Biochemist: The target is an HTH luxR-type domain-containing protein from Anaerolineaceae, and this largely helical site mixes charged arginines and polar glutamines with leucines and a tyrosine. How can a nanobody cover the greasy parts while satisfying the polar groups it takes out of water?

The target sequence is MTQSCLQTTHRNSTLSPAKKTTLTRRQYQCLQLTAAGLTANAIAHRLEISERMVRAHLRDARLRLDARSTAEAVYLALKQNLLE

The starting nanobody is QVQLVESGGGSVQAGGSLRLSCAASGYTASKYATGWFRQAPGKEREGVAALDGLIGITYYADSVKGRFTVSLDNAKNTVYLQMNSLKPEDTALYYCAAALDPDTSYSWRHGYDYWGQGTQVTVSA

This is the structural model for those sequences.
């Protein structure tokens, strides 16, 4: 019975948070432009996508950052050095 | 097909200036992100500066802020890195890279899909 010696899934990497939040490039762009003060409509025009898609990207960015609002998402992303 | 070709590297004394060029083909640099990276011997490659052409925002590593400027010549589809007040610590092989895939994990320091071959910059004391 050597199963415990072969276990490599132990808790070394999960005992403390080591994972950084990552965004897709589009989520990054939408959040960065929001931080620069653009409205969803202006972002949509700049990126040549629909306003609905902008809102979806911002929603997904909020979920990835565990943010309750777009303003909090911007704050959390800045704190994590994801934005300029 | 996407290609990135760096040029403008060379040797210069400390305090001098160089301008690197990244000639891009196969994509429109004004619609995507282009970054500059460098790798010195015995060190890991690091991000230096980047330009997101679509949103018009530039990024710089703290070690180069105020000395380096990234810019785009849209007509030539070429991204430049102007390097002023060069220091021996800036000696490295410099690469440009492009981020085209919108679904990949990204920041201005990572998530780049295509890379040039590099151009050497050597700064003597």
């Amino acid at each position: 019975m050597t199963q415990s010696c072969l276990q490599t899934t132990h808790r070394n990497s999960t005992l403390s948070p080591a994972k950084k939040t990552t965004l897709t490039r589009r989520q990054y762009q939408c959040l960065q432009l929001t931080a620069a003060g653009l409205t969803a409509n202006a972002i949509a025009h700049r990126l040549e996508i629909s306003e609905r898609m902008v809102r979806a990207h911002l929603r997904d960015a909020r979920l990835r950052l565990d943010a309750r609002s777009t303003a909090e998402a911007v704050y959390l992303a800045l704190k994590q050095n994801l934005l300029e | 097909q996407v290609q990135l070709v760096e040029s403008g590297g060379g040797s210069v004394q400390a305090g001098g200036s160089l301008r690197l060029s990244c000639a891009a083909s196969g994509y429109t640099a004004s619609k995507y992100a282009t970054g500059w990276f460098r790798q010195a011997p015995g060190k890991e490659r690091e991000g230096v500066a980047a330009l997101d052409g679509l949103i018009g925002i530039t990024y710089y590593a703290d070690s180069v802020k105020g000395r380096f400027t990234v810019s785009l010549d849209n007509a030539k589809n070429t991204v430049y890195l102007q390097m002023n007040s060069l220091k021996p610590e800036d000696t490295a092989l410099y690469y440009c890279a492009a981020a085209l895939d919108p679904d990949t994990s990204y920041s201005w320091r990572h998530g780049y899909d295509y890379w040039g071959q590099g151009t050497q910059v050597t700064v003597s004391a």

Structural biologist: We can follow that edit by edit, though every structure and outcome here is computed rather than measured. Each nanobody mutant is compared with the parent sequence, meaning the best design so far. Numbering runs sequentially along each chain.

Biochemist: What does Tyr59Asn do in CDR2?

Structural biologist: Predicted affinity is essentially unchanged. Tyrosine hydrogen-bonds to target Tyr28 and Gln32 and lies against Tyr28 and Glu84. The smaller asparagine keeps the Tyr28 bond and the Glu84 contact, so the ring seems dispensable in this setting. With nothing gained, Tyr59 stays.

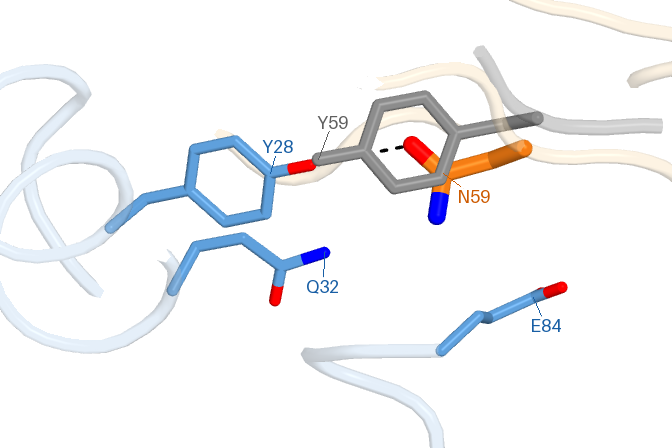
Tyr59Asn, with the old side chain gray, the new one orange, and target Tyr28, Gln32 and Glu84 blue. These views use one predicted model apiece and draw its polar contacts as dashes; a bond that most other predictions lack is treated as absent in the text.

Biochemist: And Asp52Thr, in the same loop?

Structural biologist: It is predicted to destabilize the complex. Aspartate hydrogen-bonds to target Gln29, whereas the mutant has no reliable docked arrangement. Threonine's hydroxyl may be a poor substitute for the carboxylate, and Asp52 is retained.

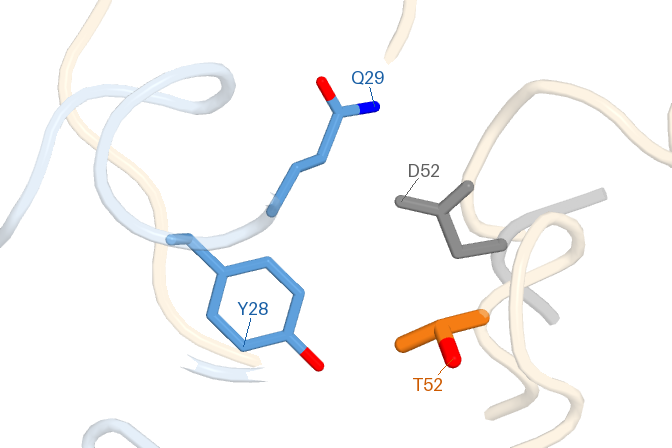
Asp52Thr with target Tyr28 and Gln29.

Biochemist: What about Pro102Lys with Tyr106Leu, in CDR3?

Structural biologist: This mutant is expected to be a weaker binder and is set aside. Pro102 and Tyr106 make backbone hydrogen bonds to the main chain of target Arg25 and Leu23, respectively, and the tyrosine rests on Arg25 and Tyr28. The mutant's placement is uncertain, and the effects of its edits cannot be separated.

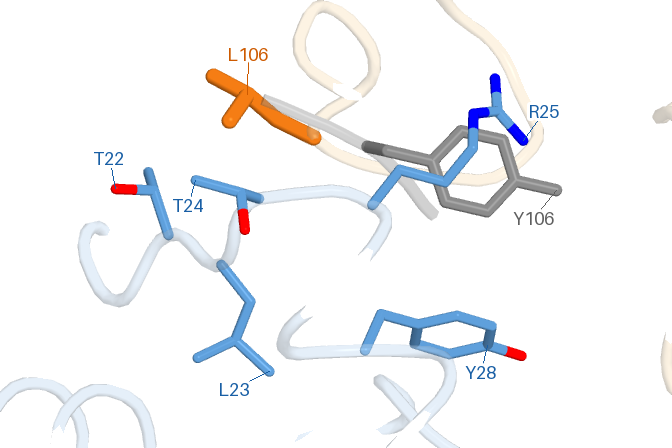
Tyr106Leu with target Thr22, Leu23, Thr24, Arg25 and Tyr28.

Biochemist: How does Leu54Glu fare in CDR2?

Structural biologist: Predicted affinity rises. Leucine simply sits against target Leu47. Glutamate preserves that contact while adding salt bridges to target Arg25 and Arg26 and a hydrogen bond to Gln29. It probably suits this mixed patch because its methylenes can meet the leucine while its carboxylate complements the arginines. Glu54 enters the parent sequence.

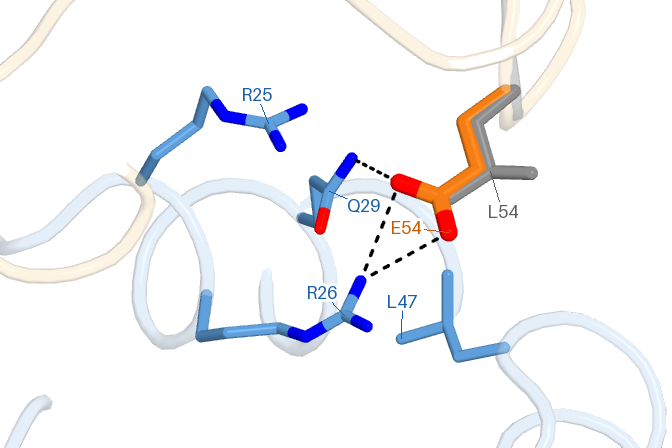
Leu54Glu with target Arg25, Arg26, Gln29 and Leu47, the old binder overlaid on the new pose.

Biochemist: What happens with Asp101Gln in CDR3?

Structural biologist: That edit is predicted to stabilize the complex, and it is carried forward. Neither residue makes a persistent contact with the target, so the contacts don't explain the gain.

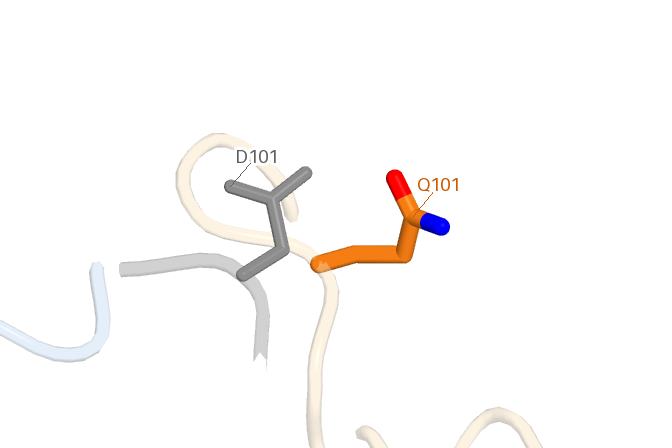
Asp101Gln, with no target residue near enough to be drawn.

Biochemist: And Thr104Pro with Arg109Leu, also in CDR3?

Structural biologist: Predicted affinity falls sharply, so neither is kept. Thr104 only grazes target Leu23, Thr24 and Arg25, while proline presses against Arg25 and bonds to it backbone to backbone. But Arg109 lies against target Asn81 and hydrogen-bonds to its backbone, a hold that leucine loses. The nanobody shifts: its Asp103 gains contact with target Thr24, and its Tyr59 lets go of target Gln32 and Leu83. New contacts can come with an overall loss, and either edit could be responsible.

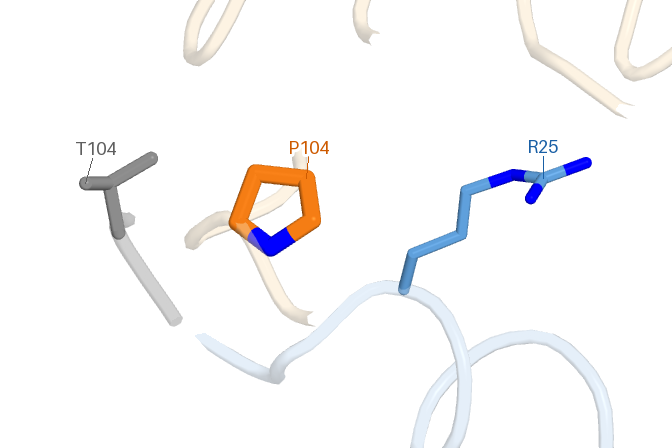
Thr104Pro with target Arg25, the old binder overlaid on the new pose.

Biochemist: What does Tyr106Phe do?

Structural biologist: It is expected to give a weaker binder. Phenylalanine retains the backbone bond to target Leu23 and the packing against Arg25 and Tyr28, although binder Tyr59 stops packing against target Gln32. The local contacts don't reveal why the hydroxyl should matter. Tyr106 stays.

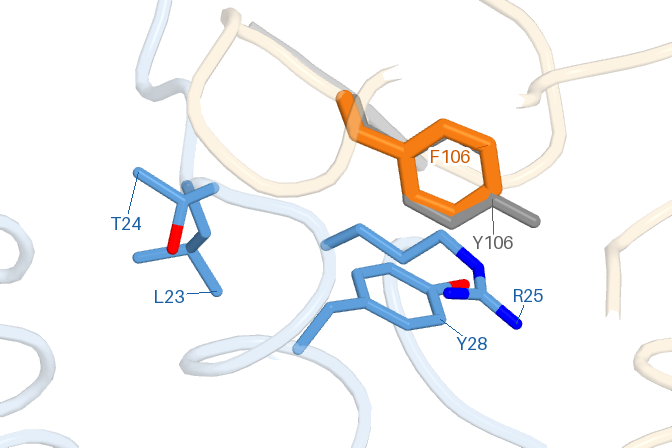
Tyr106Phe with target Leu23, Thr24, Arg25 and Tyr28.

Biochemist: How about Tyr32Gly in CDR1 with Ile55Phe in CDR2?

Structural biologist: Together they are predicted to destabilize the complex severely, and both are dropped. Tyr32 just brushes target Arg25, whereas Ile55 nestles against target Gln29, Gln32 and Leu33, its backbone hydrogen-bonding to Arg46. No dependable binding geometry emerges for the mutant. Phenylalanine might fit that patch poorly, or glycine might loosen CDR1.

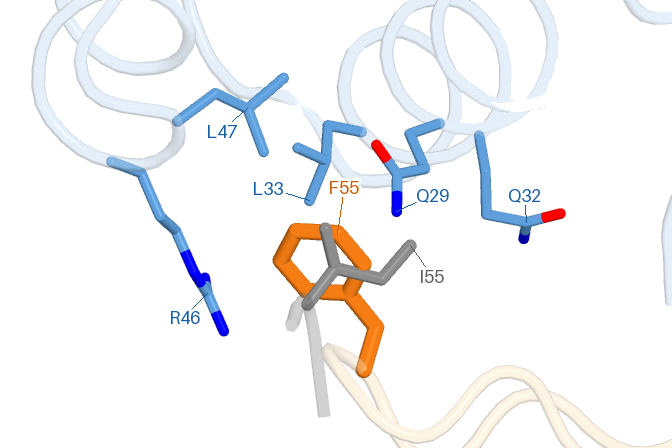
Ile55Phe with target Gln29, Gln32, Leu33, Arg46 and Leu47.

Biochemist: And Ser107Leu in CDR3?

Structural biologist: Predicted affinity falls steeply. Serine tucks against target Tyr28, and the leucine mutant cannot be placed with confidence. My inference is that there is too little room for a bulkier side chain. Ser107 remains.

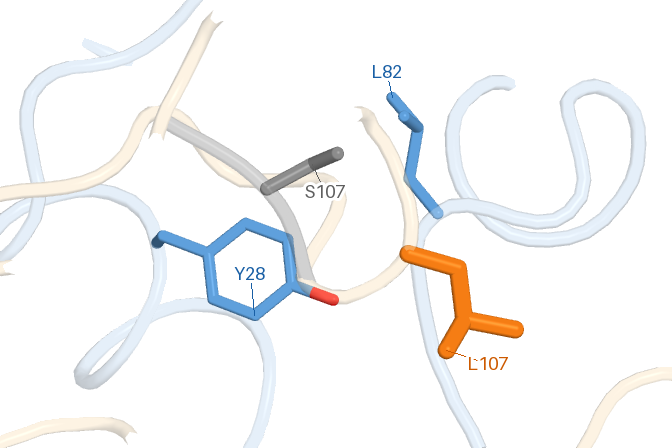
Ser107Leu with target Tyr28 and Leu82, the mutant overlaid on the earlier design's pose.

Biochemist: What comes of Ala33Pro in CDR1 with Ser105Pro in CDR3?

Structural biologist: This mutant is expected to be a stronger binder and becomes the parent sequence. Ala33 has no lasting target contact, but Pro33 reaches target Arg25. Position 105 meets target Thr22 before and after, while binder Tyr59 loses contact with target Leu83. The added packing may help, as may proline's restriction of loop motion, but neither edit can be credited alone.

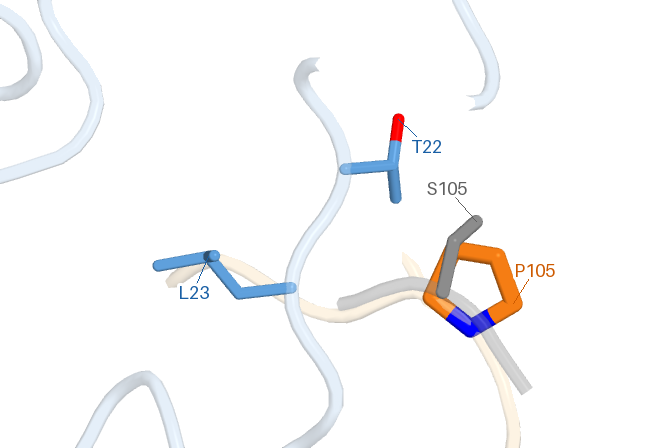
Ser105Pro with target Thr22 and Leu23.

Biochemist: What about Tyr32His in CDR1 with Ala99Ser in CDR3?

Structural biologist: The pair is predicted to stabilize the complex, and both are carried forward. In the parent sequence, Tyr32 now rests on target Arg25, which histidine only skims. Position 99 goes the other way: alanine scarcely meets Arg25, while serine hydrogen-bonds to it through backbone and side chain. Binder Pro102 and Thr104 also gain main-chain bonds to the backbones of target Arg26 and Arg25, respectively. That network plausibly accounts for the gain, though the edits' shares are unresolved.

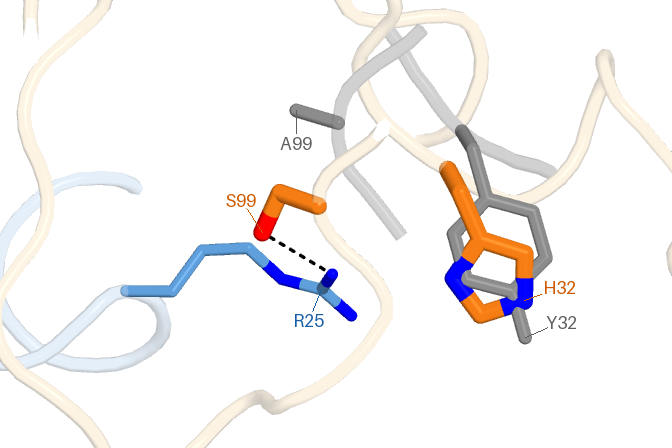
Ala99Ser and Tyr32His with target Arg25.

Biochemist: What does Ser99Val do from there?

Structural biologist: Predicted affinity falls a long way. Valine has no hydroxyl and hardly reaches target Arg25. Serine's hydrogen bonds disappear, as do the backbone bonds from binder Pro102 and Thr104 to the target. This suggests that a small polar residue here helps seat the whole loop, so Ser99 stays.

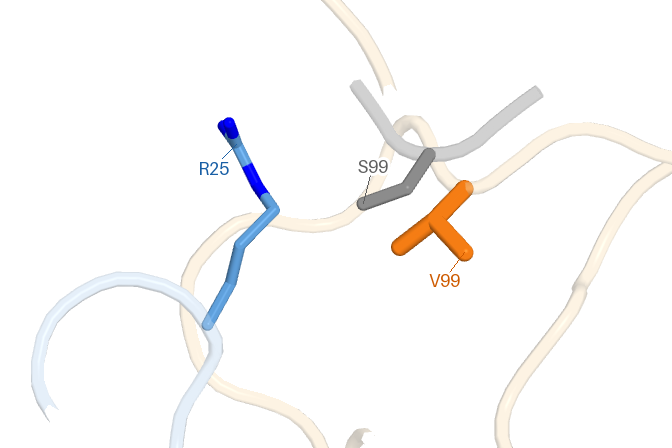
Ser99Val with target Arg25.

Biochemist: And Tyr106Met?

Structural biologist: It is expected to be a much weaker binder. Methionine keeps the backbone bond to target Leu23 and the packing against Arg25, but loses Tyr28. Binder Tyr59 and Ser99 lose their hydrogen bonds to target Gln32 and Arg25, although the backbone of binder Lys31 gains one to Arg25. Since phenylalanine also falls short, both ring and hydroxyl may matter. Tyrosine is retained.

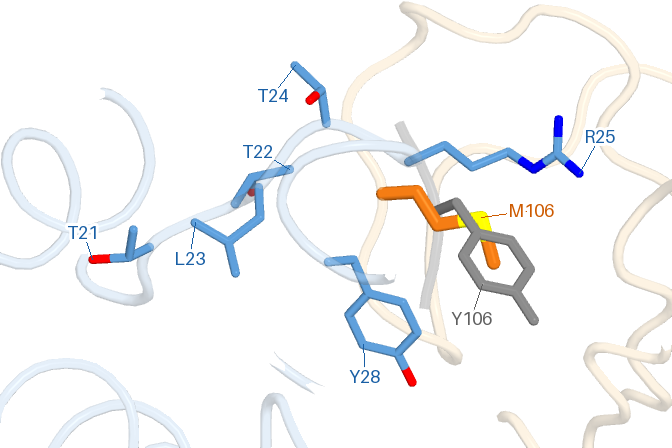
Tyr106Met with target Thr21 through Arg25, and Tyr28.

Biochemist: How does Pro33Gln with Ile55Met fare?

Structural biologist: The combination is predicted to destabilize the complex greatly and is discarded. It replaces both the proline against target Arg25 and the isoleucine against target Gln29, Gln32 and Leu33. More flexible side chains may fit less snugly, but the mutant's docking is too uncertain to show new contacts, and neither edit is isolated.

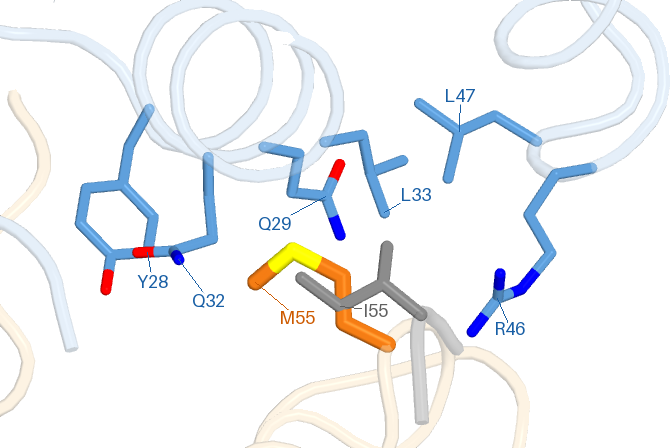
Ile55Met with target Tyr28, Gln29, Gln32, Leu33, Arg46 and Leu47.

Biochemist: What about Tyr112Ile in CDR3?

Structural biologist: Predicted affinity falls sharply, so Tyr112 stays. Tyrosine makes only glancing contact with target Met1, and isoleucine has no consistent partner. Elsewhere, target Arg25 loses its salt bridge to binder Glu54 and its hydrogen bond to the Ser99 side chain. Binder Tyr59 switches its hydrogen bond from target Gln32 to Tyr28, and binder Lys31 gains a salt bridge to target Glu48. The effect looks indirect, perhaps through the shape of CDR3.

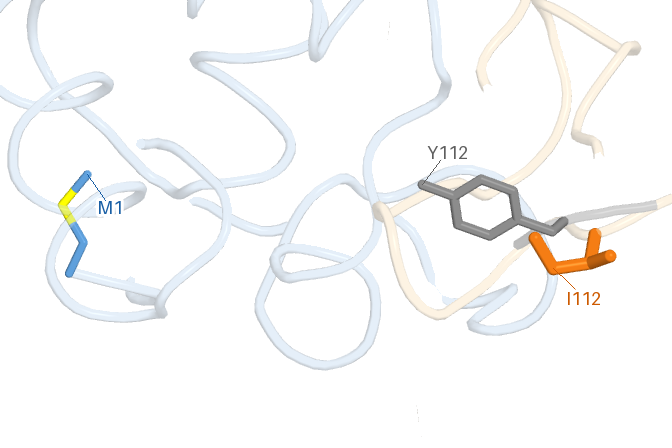
Tyr112Ile with target Met1.

Biochemist: And His110Ser, in the same loop?

Structural biologist: Predicted affinity holds about level. Neither residue engages the target steadily, which fits a neutral result. The parent sequence keeps His110.

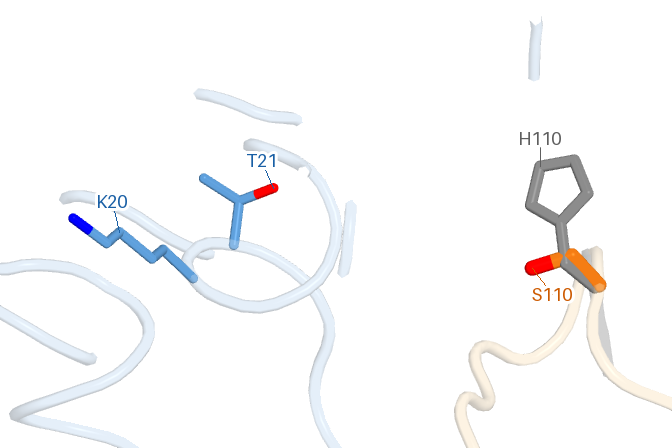
His110Ser with target Lys20 and Thr21.

Biochemist: Which design comes out best overall?

Structural biologist: The one carrying Tyr32His, Ala33Pro, Leu54Glu, Ala99Ser, Asp101Gln and Ser105Pro. It is expected to be a far stronger binder than the starting nanobody, and its interface is predicted with confidence.

Its sequence is QVQLVESGGGSVQAGGSLRLSCAASGYTASKHPTGWFRQAPGKEREGVAALDGEIGITYYADSVKGRFTVSLDNAKNTVYLQMNSLKPEDTALYYCAASLQPDTPYSWRHGYDYWGQGTQVTVSA

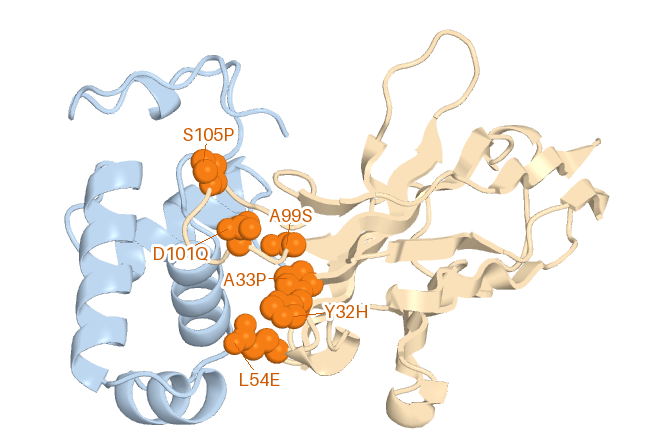
The final complex, with the target pale blue, the binder pale orange, and side chains that differ from the start as orange spheres.

Biochemist: So what does this target want from a binder?

Structural biologist: The predictions favor surrounding target Arg25 and Arg26 with complementary groups: a carboxylate at binder position 54, a small hydroxyl side chain at 99, and backbone hydrogen bonds from 102 and 104. Prolines at 33 and 105 are favored as a pair, and glutamine at 101 for reasons the contacts leave open.

Against target Tyr28, they favor tyrosine at binder position 106 and a small serine at 107. The patch of target Gln29, Gln32 and Leu33 is served by a hydrogen bond from binder Asp52 and aliphatic packing from Ile55 and Ile57, while binder Arg109 holds the backbone of target Asn81.

Asparagine at binder position 59 and serine at 110 appear tolerated. The predictions argue against threonine at 52, valine at 99, extra bulk at 107, and replacing Tyr106. They also urge caution with Ile55 and Arg109, changed only alongside other edits, and with Tyr112, which seems to support the interface while hardly touching the target.